The target is a Toprim domain-containing protein from Bacillales.

Target sequence: MTVEKCIIVEGRSDMLKLAPIISEDVQIVCTNGTISEDALLELIEPYEECKLYTFFDADKSGERLRNLTKRIYSEAVHLLIPRTYIEVANVPSKVLAQRLREARFSVHKRYLV

Starting nanobody, numbered sequentially along the chain: AVQLQASGGGFVQPGGSLRLSCAASGFTLSIAGMGWFRQAPGKEREFVSYIDWRDGTTYYEDSVKGRFTISRDNSKNTVYLQMNSLRAEDTATYYCAAFLAQYSGGSFKLYWGQGTQVTVSS

In silico complex, binder last:
Amino acid sequence: MTVEKCIIVEGRSDMLKLAPIISEDVQIVCTNGTISEDALLELIEPYEECKLYTFFDADKSGERLRNLTKRIYSEAVHLLIPRTYIEVANVPSKVLAQRLREARFSVHKRYLV
Amino acid sequence: AVQLQASGGGFVQPGGSLRLSCAASGFTLSIAGMGWFRQAPGKEREFVSYIDWRDGTTYYEDSVKGRFTISRDNSKNTVYLQMNSLRAEDTATYYCAAFLAQYSGGSFKLYWGQGTQVTVSS
Repeated sequence: MTVEKCIIVEGRSDMLKLAPIISEDVQIVCTNGTISEDALLELIEPYEECKLYTFFDADKSGERLRNLTKRIYSEAVHLLIPRTYIEVANVPSKVLAQRLREARFSVHKRYLV
Repeated sequence: AVQLQASGGGFVQPGGSLRLSCAASGFTLSIAGMGWFRQAPGKEREFVSYIDWRDGTTYYEDSVKGRFTISRDNSKNTVYLQMNSLRAEDTATYYCAAFLAQYSGGSFKLYWGQGTQVTVSS
């Protein structure tokens, strides 16, 4: 049985940026800004059977969200962007696709170098 | 079976208007955020517009703000993109996408429709 993948992002702009890149079924979860540990736990709970990934910004807010997720779900895989872009929504799609492929996501060929 | 049928593309002169439609089946729009994306030849597929399922909040790519309007008609299970003041750079295949809300609306599952061609040329 294939384990369903779940990607947690900060907001709708991140979801909309990633959507055209991924070529497999995936669940996309948005935290929508600042979130408490209890709220994040409740948000993630329905996806406990999924392979969980985070794809947060390369800033203090993103690092806080990664640390929160690590406390709640230590097996989560944390996708990182180059710090020069700061926000996931600003990253070129080919760079995002490379990070996704490195984490074993299927991505559309047009996004591979 | 989720299906999305995009239509309404065509040829239009710069400054003209077109209205795209995306008819949905296999789900109701009351549980799905709906989006439009476009892809010009040799370019990446890019976000154009999105409408959220709960409160109807709309999002637009900066280059189309003020010119394009996304809307929905739940009675026809159809989403529209009204495109005004069209420019040559709007030429692309336009794709409809559905973001079906899962569980209590915390996550979305993505489905794509077939594209419809929009060509803006004098």

Every structure here is predicted, and every verdict on binding is computed from those structures rather than measured.

What do Y103M and F108R do in the nanobody's CDR3, where Tyr103 rests on target Pro46 and Tyr47, and Phe108 lies against target Arg12 and Met15 with a backbone hydrogen bond to Ile28? The mutant is predicted to bind far more weakly, and the model cannot place it reliably. Two aromatic rings are lost, and the new arginine may repel target Arg12.

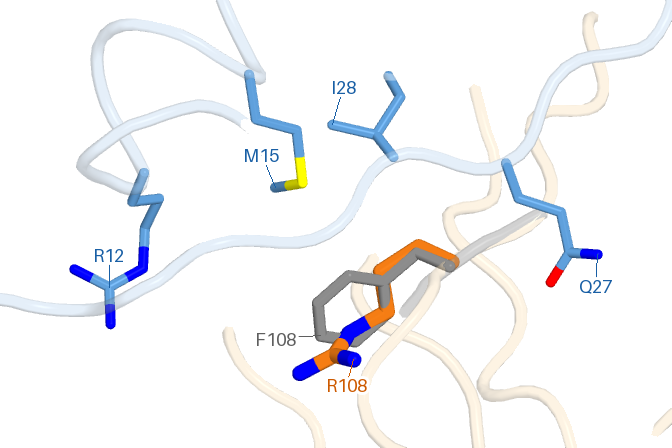
F108R is shown with the old side chain in gray, the new one in orange, and target Arg12, Met15, Gln27 and Ile28 in blue. In every panel, a dashed line is a polar contact in that particular model; some don't hold up in repeat predictions, and the text doesn't count them.

How does the binder fare with Y59K and F99Y, given that Tyr59 touches target Arg12 and Phe99 covers target Met15, Leu16 and Ala19? By the model, binding becomes much less likely, with no dependable pose. Lysine could bring like charges together, while tyrosine may push a hydroxyl into a nonpolar patch of helix.

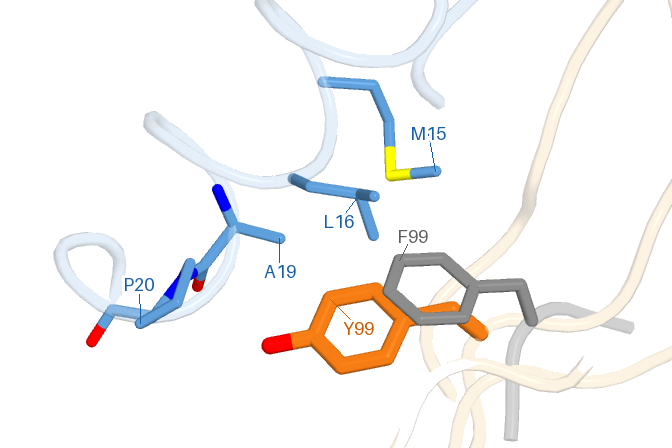
F99Y appears beside target Met15, Leu16, Ala19 and Pro20.

What if Y59L replaces the ring beside target Arg12, while Y103F removes the hydroxyl from the ring on target Pro46 and Tyr47? Predicted binding is about the same, and the parent sequence stays. Leu59 only grazes target Leu16, whereas Phe103 keeps both partners. Neither the ring at 59 nor the hydroxyl at 103 seems essential.

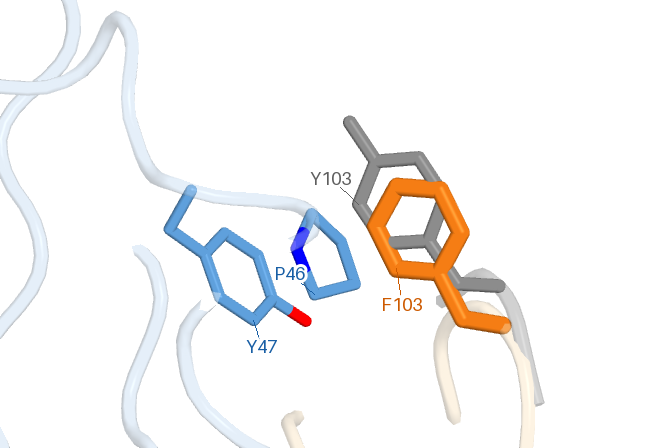
Y103F is drawn with target Pro46 and Tyr47.

Binder Asp52 forms a salt bridge with target Arg12, and Gly106 brushes target Ile28, Val29, Cys30 and Leu43. What follows from D52Y and G106I? Far weaker binding is predicted, and no convincing complex emerges. Tyrosine cannot supply the negative charge, and branched isoleucine may fit poorly so near the target's strand.

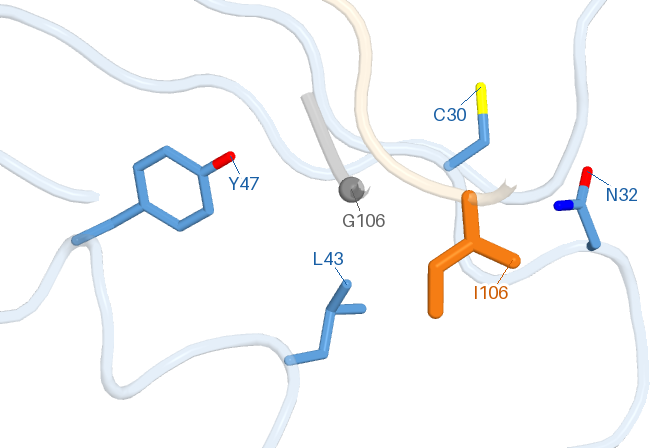
G106I is seen with target Cys30, Asn32, Leu43 and Tyr47.

What happens when Y50F alters the CDR2 ring on target Met15 and Leu16, and F108A removes the ring on target Arg12 and Met15? The model finds this mutant much less likely to bind and leaves its position uncertain. Alanine would probably leave a gap over target Met15, though the missing hydroxyl of binder Tyr50 may also matter.

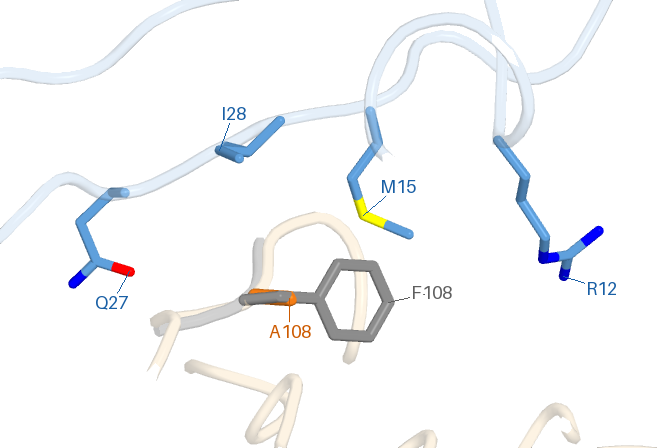
F108A is shown near target Arg12, Met15, Gln27 and Ile28.

Binder Tyr50 and Phe99 both press against target Met15 and Leu16, so what comes of Y50L with F99D? Binding is expected to be far weaker, with no trustworthy arrangement of the chains. Burying aspartate against nonpolar side chains is usually costly, and leucine may not cover the surface that tyrosine did.

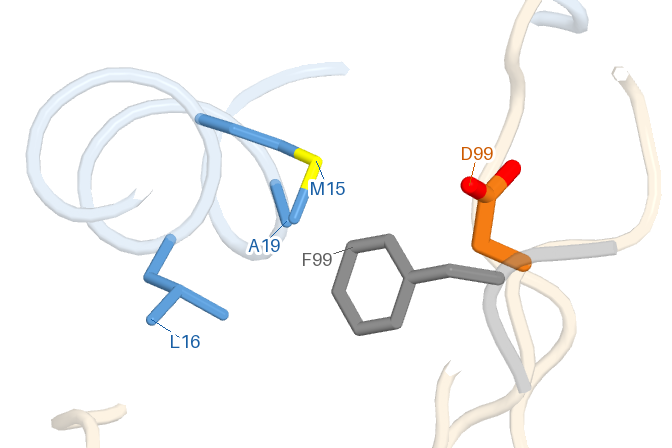
F99D is laid onto the parent's pose beside target Met15, Leu16 and Ala19.

How do Q102H and Y103W play out, where Gln102 lightly touches target Gln27 and Tyr47, and Tyr103 meets target Pro46 and Tyr47? The mutant is predicted to bind more weakly. Its pose is too uncertain to supply a reason, although tryptophan may be too bulky for a site that accepts tyrosine or phenylalanine.

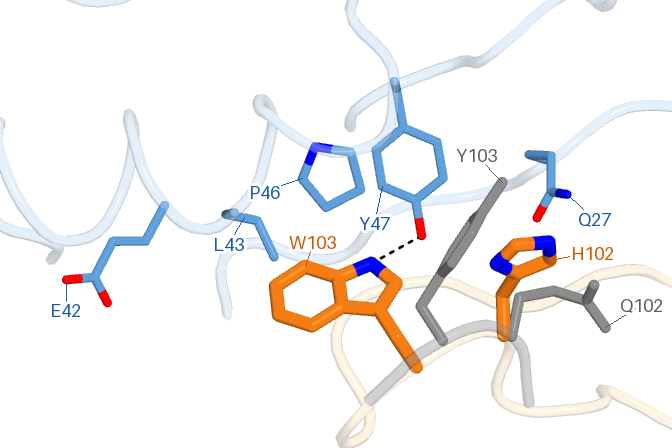
Y103W and Q102H appear with target Gln27, Glu42, Leu43, Pro46 and Tyr47.

Neither Arg54 in CDR2 nor Gly105 in CDR3 has a lasting contact with the target. What do R54S and G105P bring? The mutant is predicted to bind more tightly and becomes the parent sequence. Ser54 still has no steady partner, Pro105 just reaches target Arg12, and binder Ser107 loses its packing against target Val29, so contacts do not explain the gain. Proline might stiffen the loop, or removing arginine might ease repulsion from target Arg12.

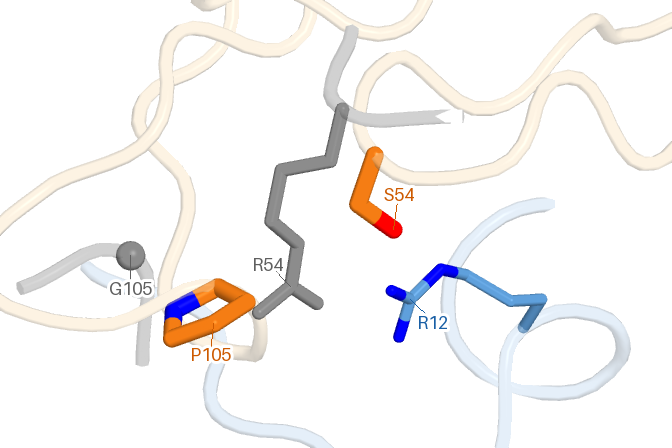
G105P and R54S are drawn with target Arg12.

What is the effect of Y50V and Y103F, with Tyr50 now against target Arg12, Met15 and Leu16, and Tyr103 still on target Pro46 and Tyr47? Modelled binding is far weaker, and no clear pose is found. Since Y103F was tolerated in an earlier pairing, suspicion falls on valine, which may be too short to reach the target helix.

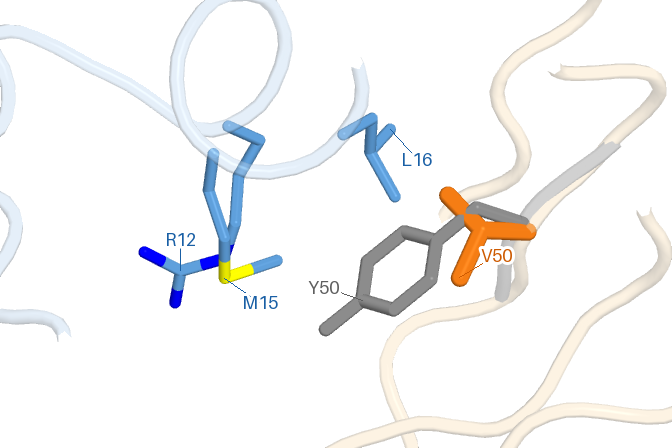
Y50V is overlaid on the parent's pose with target Arg12, Met15 and Leu16.

Binder Asp52 pairs with target Arg12, while Ser107 touches and hydrogen-bonds to target Tyr47. How does the model respond to D52N and S107N? It makes binding much less likely and settles on no reliable complex. Asparagine at 52 keeps roughly the same shape without the charge, and at 107 it may crowd a space suited to serine.

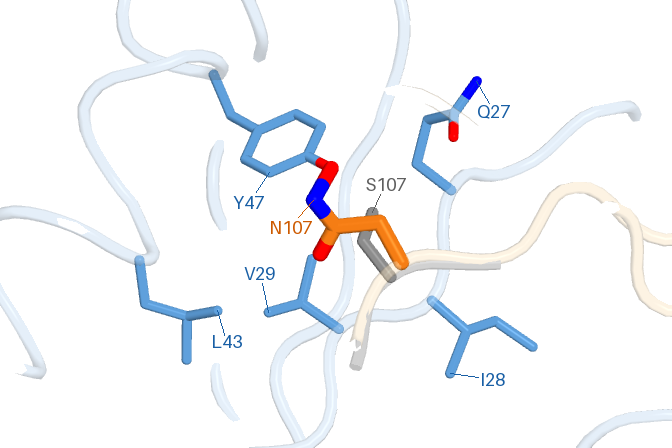
S107N is shown among target Gln27, Ile28, Val29, Leu43 and Tyr47.

What about S30T, at a CDR1 position with no steady target contact, together with Q102R, where glutamine skims target Gln27 and Tyr47? The prediction is weaker binding. Arg102 gains a salt bridge to target Glu4 and packs against Gln27, and binder Lys109 pairs with target Asp25. However, framework Phe37 and Trp112 lose their packing on target Leu16 and Ala19, respectively. The new charge pairs may not repay that loss of nonpolar contact.

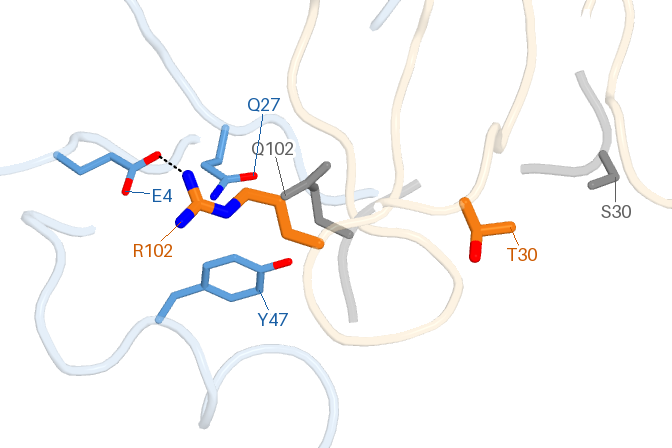
Q102R and S30T are pictured with target Glu4, Gln27 and Tyr47.

Where do D52E and S107D lead, one lengthening the acid paired with target Arg12 and the other replacing the serine bonded to target Tyr47? This mutant is far less likely to bind, by the model, and its placement is unresolved. The salt bridge may depend on aspartate's shorter reach, or position 107 may accept neither aspartate nor the similarly shaped asparagine.

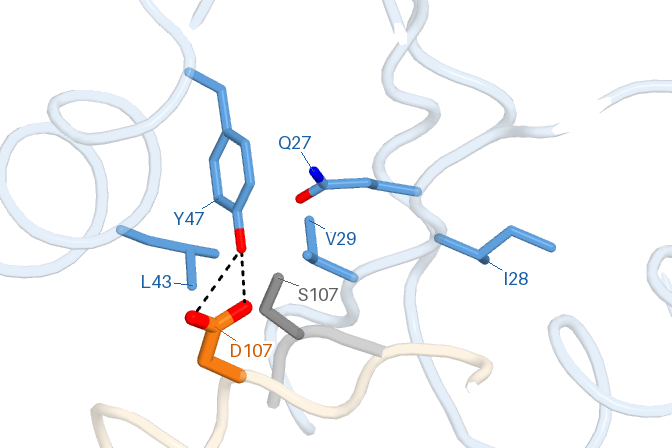
S107D appears among target Gln27, Ile28, Val29, Leu43 and Tyr47.

Binder Gly106 now shares a backbone hydrogen bond with target Cys30, and Leu110 sits on target Ala19. What results from G106N and L110V? Tighter binding is predicted, and both mutations join the parent sequence. Asn106 keeps the backbone bond and adds hydrogen bonds to target Arg12 and Asn32. Val110 still meets target Ala19, while binder Tyr50 no longer packs against Arg12. The added bonds are a plausible cause, but the smaller valine may contribute.

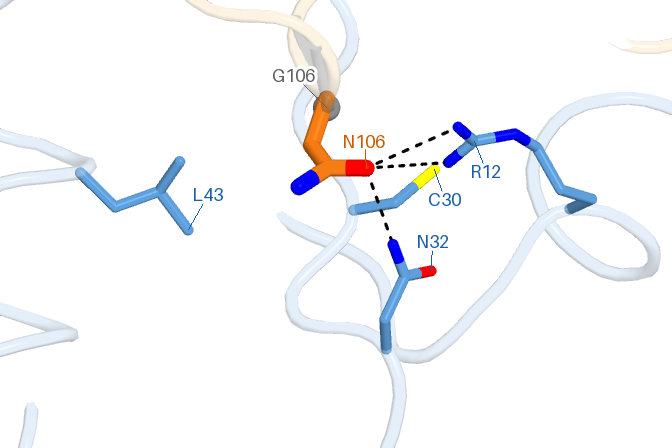
G106N is drawn beside target Arg12, Cys30, Asn32 and Leu43.

What if D52R reverses the charge facing target Arg12, and F108L replaces the ring on target Arg12 and Met15? The mutant is expected to bind far more weakly. Arg52 sits close to target Arg12, and both Leu108 and Asn106 lose their interactions with that residue. Leu108 keeps target Met15 and the backbone bond to Ile28. Repulsion and lost packing probably outweigh new contacts from binder Tyr50 to target Arg12 and binder Ser107 to target Gln27.

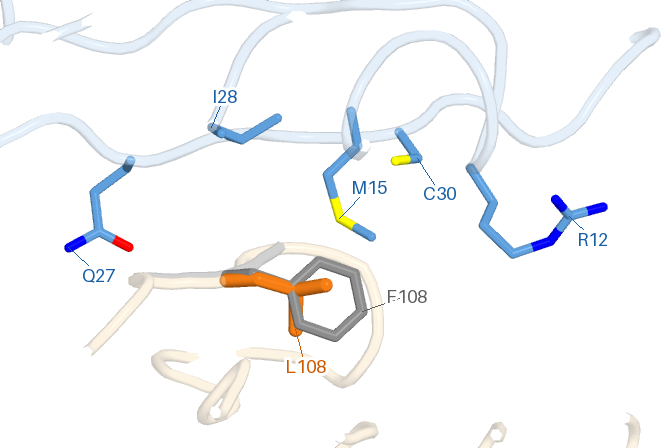
F108L is seen with target Arg12, Met15, Gln27, Ile28 and Cys30.

How do Y103G and N106G affect a loop in which Tyr103 leans on target Pro46 and Tyr47, and Asn106 bonds to target Arg12, Cys30 and Asn32? Computed binding is much weaker. Gly103 has no steady contact, Gly106 keeps only the backbone bond, and binder Phe108 and Lys109 stop packing against target Arg12 and Asp25, respectively. New contacts from binder Tyr50, Tyr59 and Ser107 apparently cannot compensate. Earlier parents managed with Gly106, which suggests that losing the ring accounts for part of the drop.

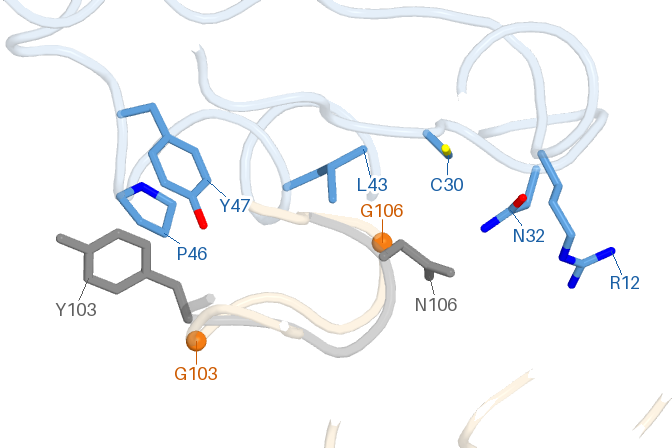
N106G and Y103G appear with target Arg12, Cys30, Asn32, Leu43, Pro46 and Tyr47.

Binder Trp53 has no consistent target contact, whereas Phe108 touches target Arg12 and Met15 and bonds to the backbone of Ile28. What do W53S and F108P do? Binding becomes far less likely in the model, which offers no firm pose. Proline lacks both an aromatic ring and a backbone NH, so it could disrupt packing and strand pairing together.

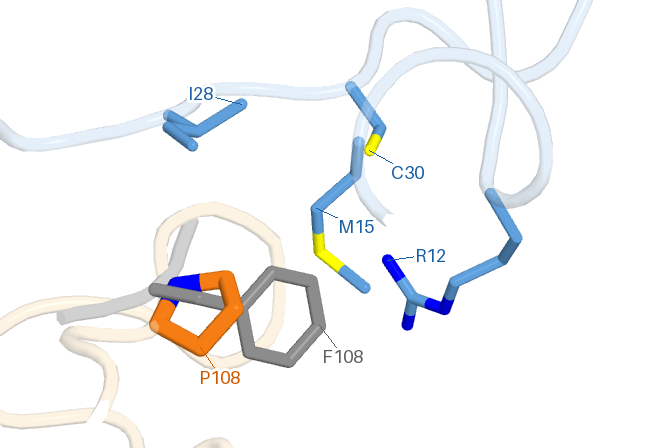
F108P is shown beside target Arg12, Met15, Ile28 and Cys30.

What comes of W53L, at that same noncontacting tryptophan, with V110L, where valine touches target Ala19? The mutant is predicted to bind more weakly. Leu53 finds no steady partner and Leu110 keeps target Ala19. Binder Ser107 and Phe108 gain contacts with target Gln27 and Cys30, but binder Lys109 and Trp112 lose theirs with target Asp25 and Ala19. The longer leucine may displace its neighbors, or Trp53 may help shape CDR2.

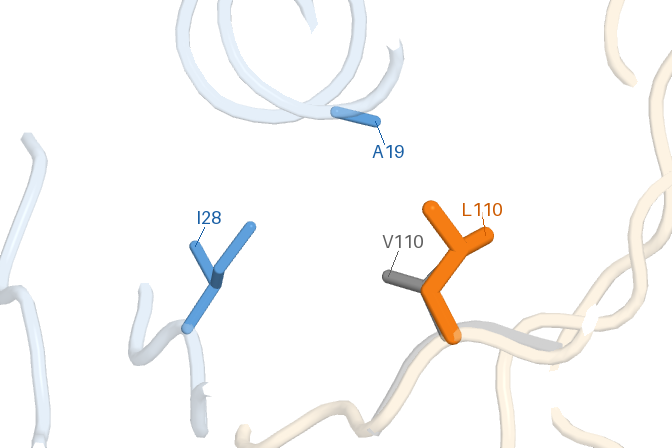
V110L is drawn with target Ala19 and Ile28.

The best design carries R54S, G105P, G106N and L110V. It is predicted to bind far more tightly than the starting nanobody, with moderate confidence in the modelled interface.

Its sequence is: AVQLQASGGGFVQPGGSLRLSCAASGFTLSIAGMGWFRQAPGKEREFVSYIDWSDGTTYYEDSVKGRFTISRDNSKNTVYLQMNSLRAEDTATYYCAAFLAQYSPNSFKVYWGQGTQVTVSS

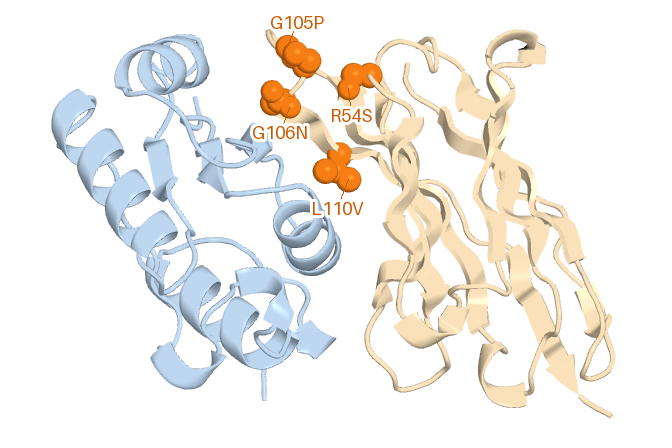
The whole final complex has the target in pale blue and the binder in pale orange, with side chains that differ from the start as orange spheres.

The predictions favor a binder that covers target Met15, Leu16, Ala19 and Pro20 with aromatic and nonpolar side chains: Tyr50, Phe99, Phe108 and Val110, supported by framework Phe37, Phe47 and Trp112. They favor a short acid, Asp52, opposite target Arg12, with Asn106 bonding to both that arginine and target Asn32. CDR3 does best keeping its backbone bonds to target Ile28 and Cys30, a small serine at 107 beside target Tyr47, and tyrosine or phenylalanine at 103 over target Pro46 and Tyr47. Ser54 and Pro105 are favored as a pair despite little direct contact.

The model disfavors mutants that put positive charge near target Arg12, add polar groups at binder position 99, remove the rings at 50 or 108, or trade helix packing for outlying salt bridges. Because the mutations all came in pairs, each single-position preference remains an inference.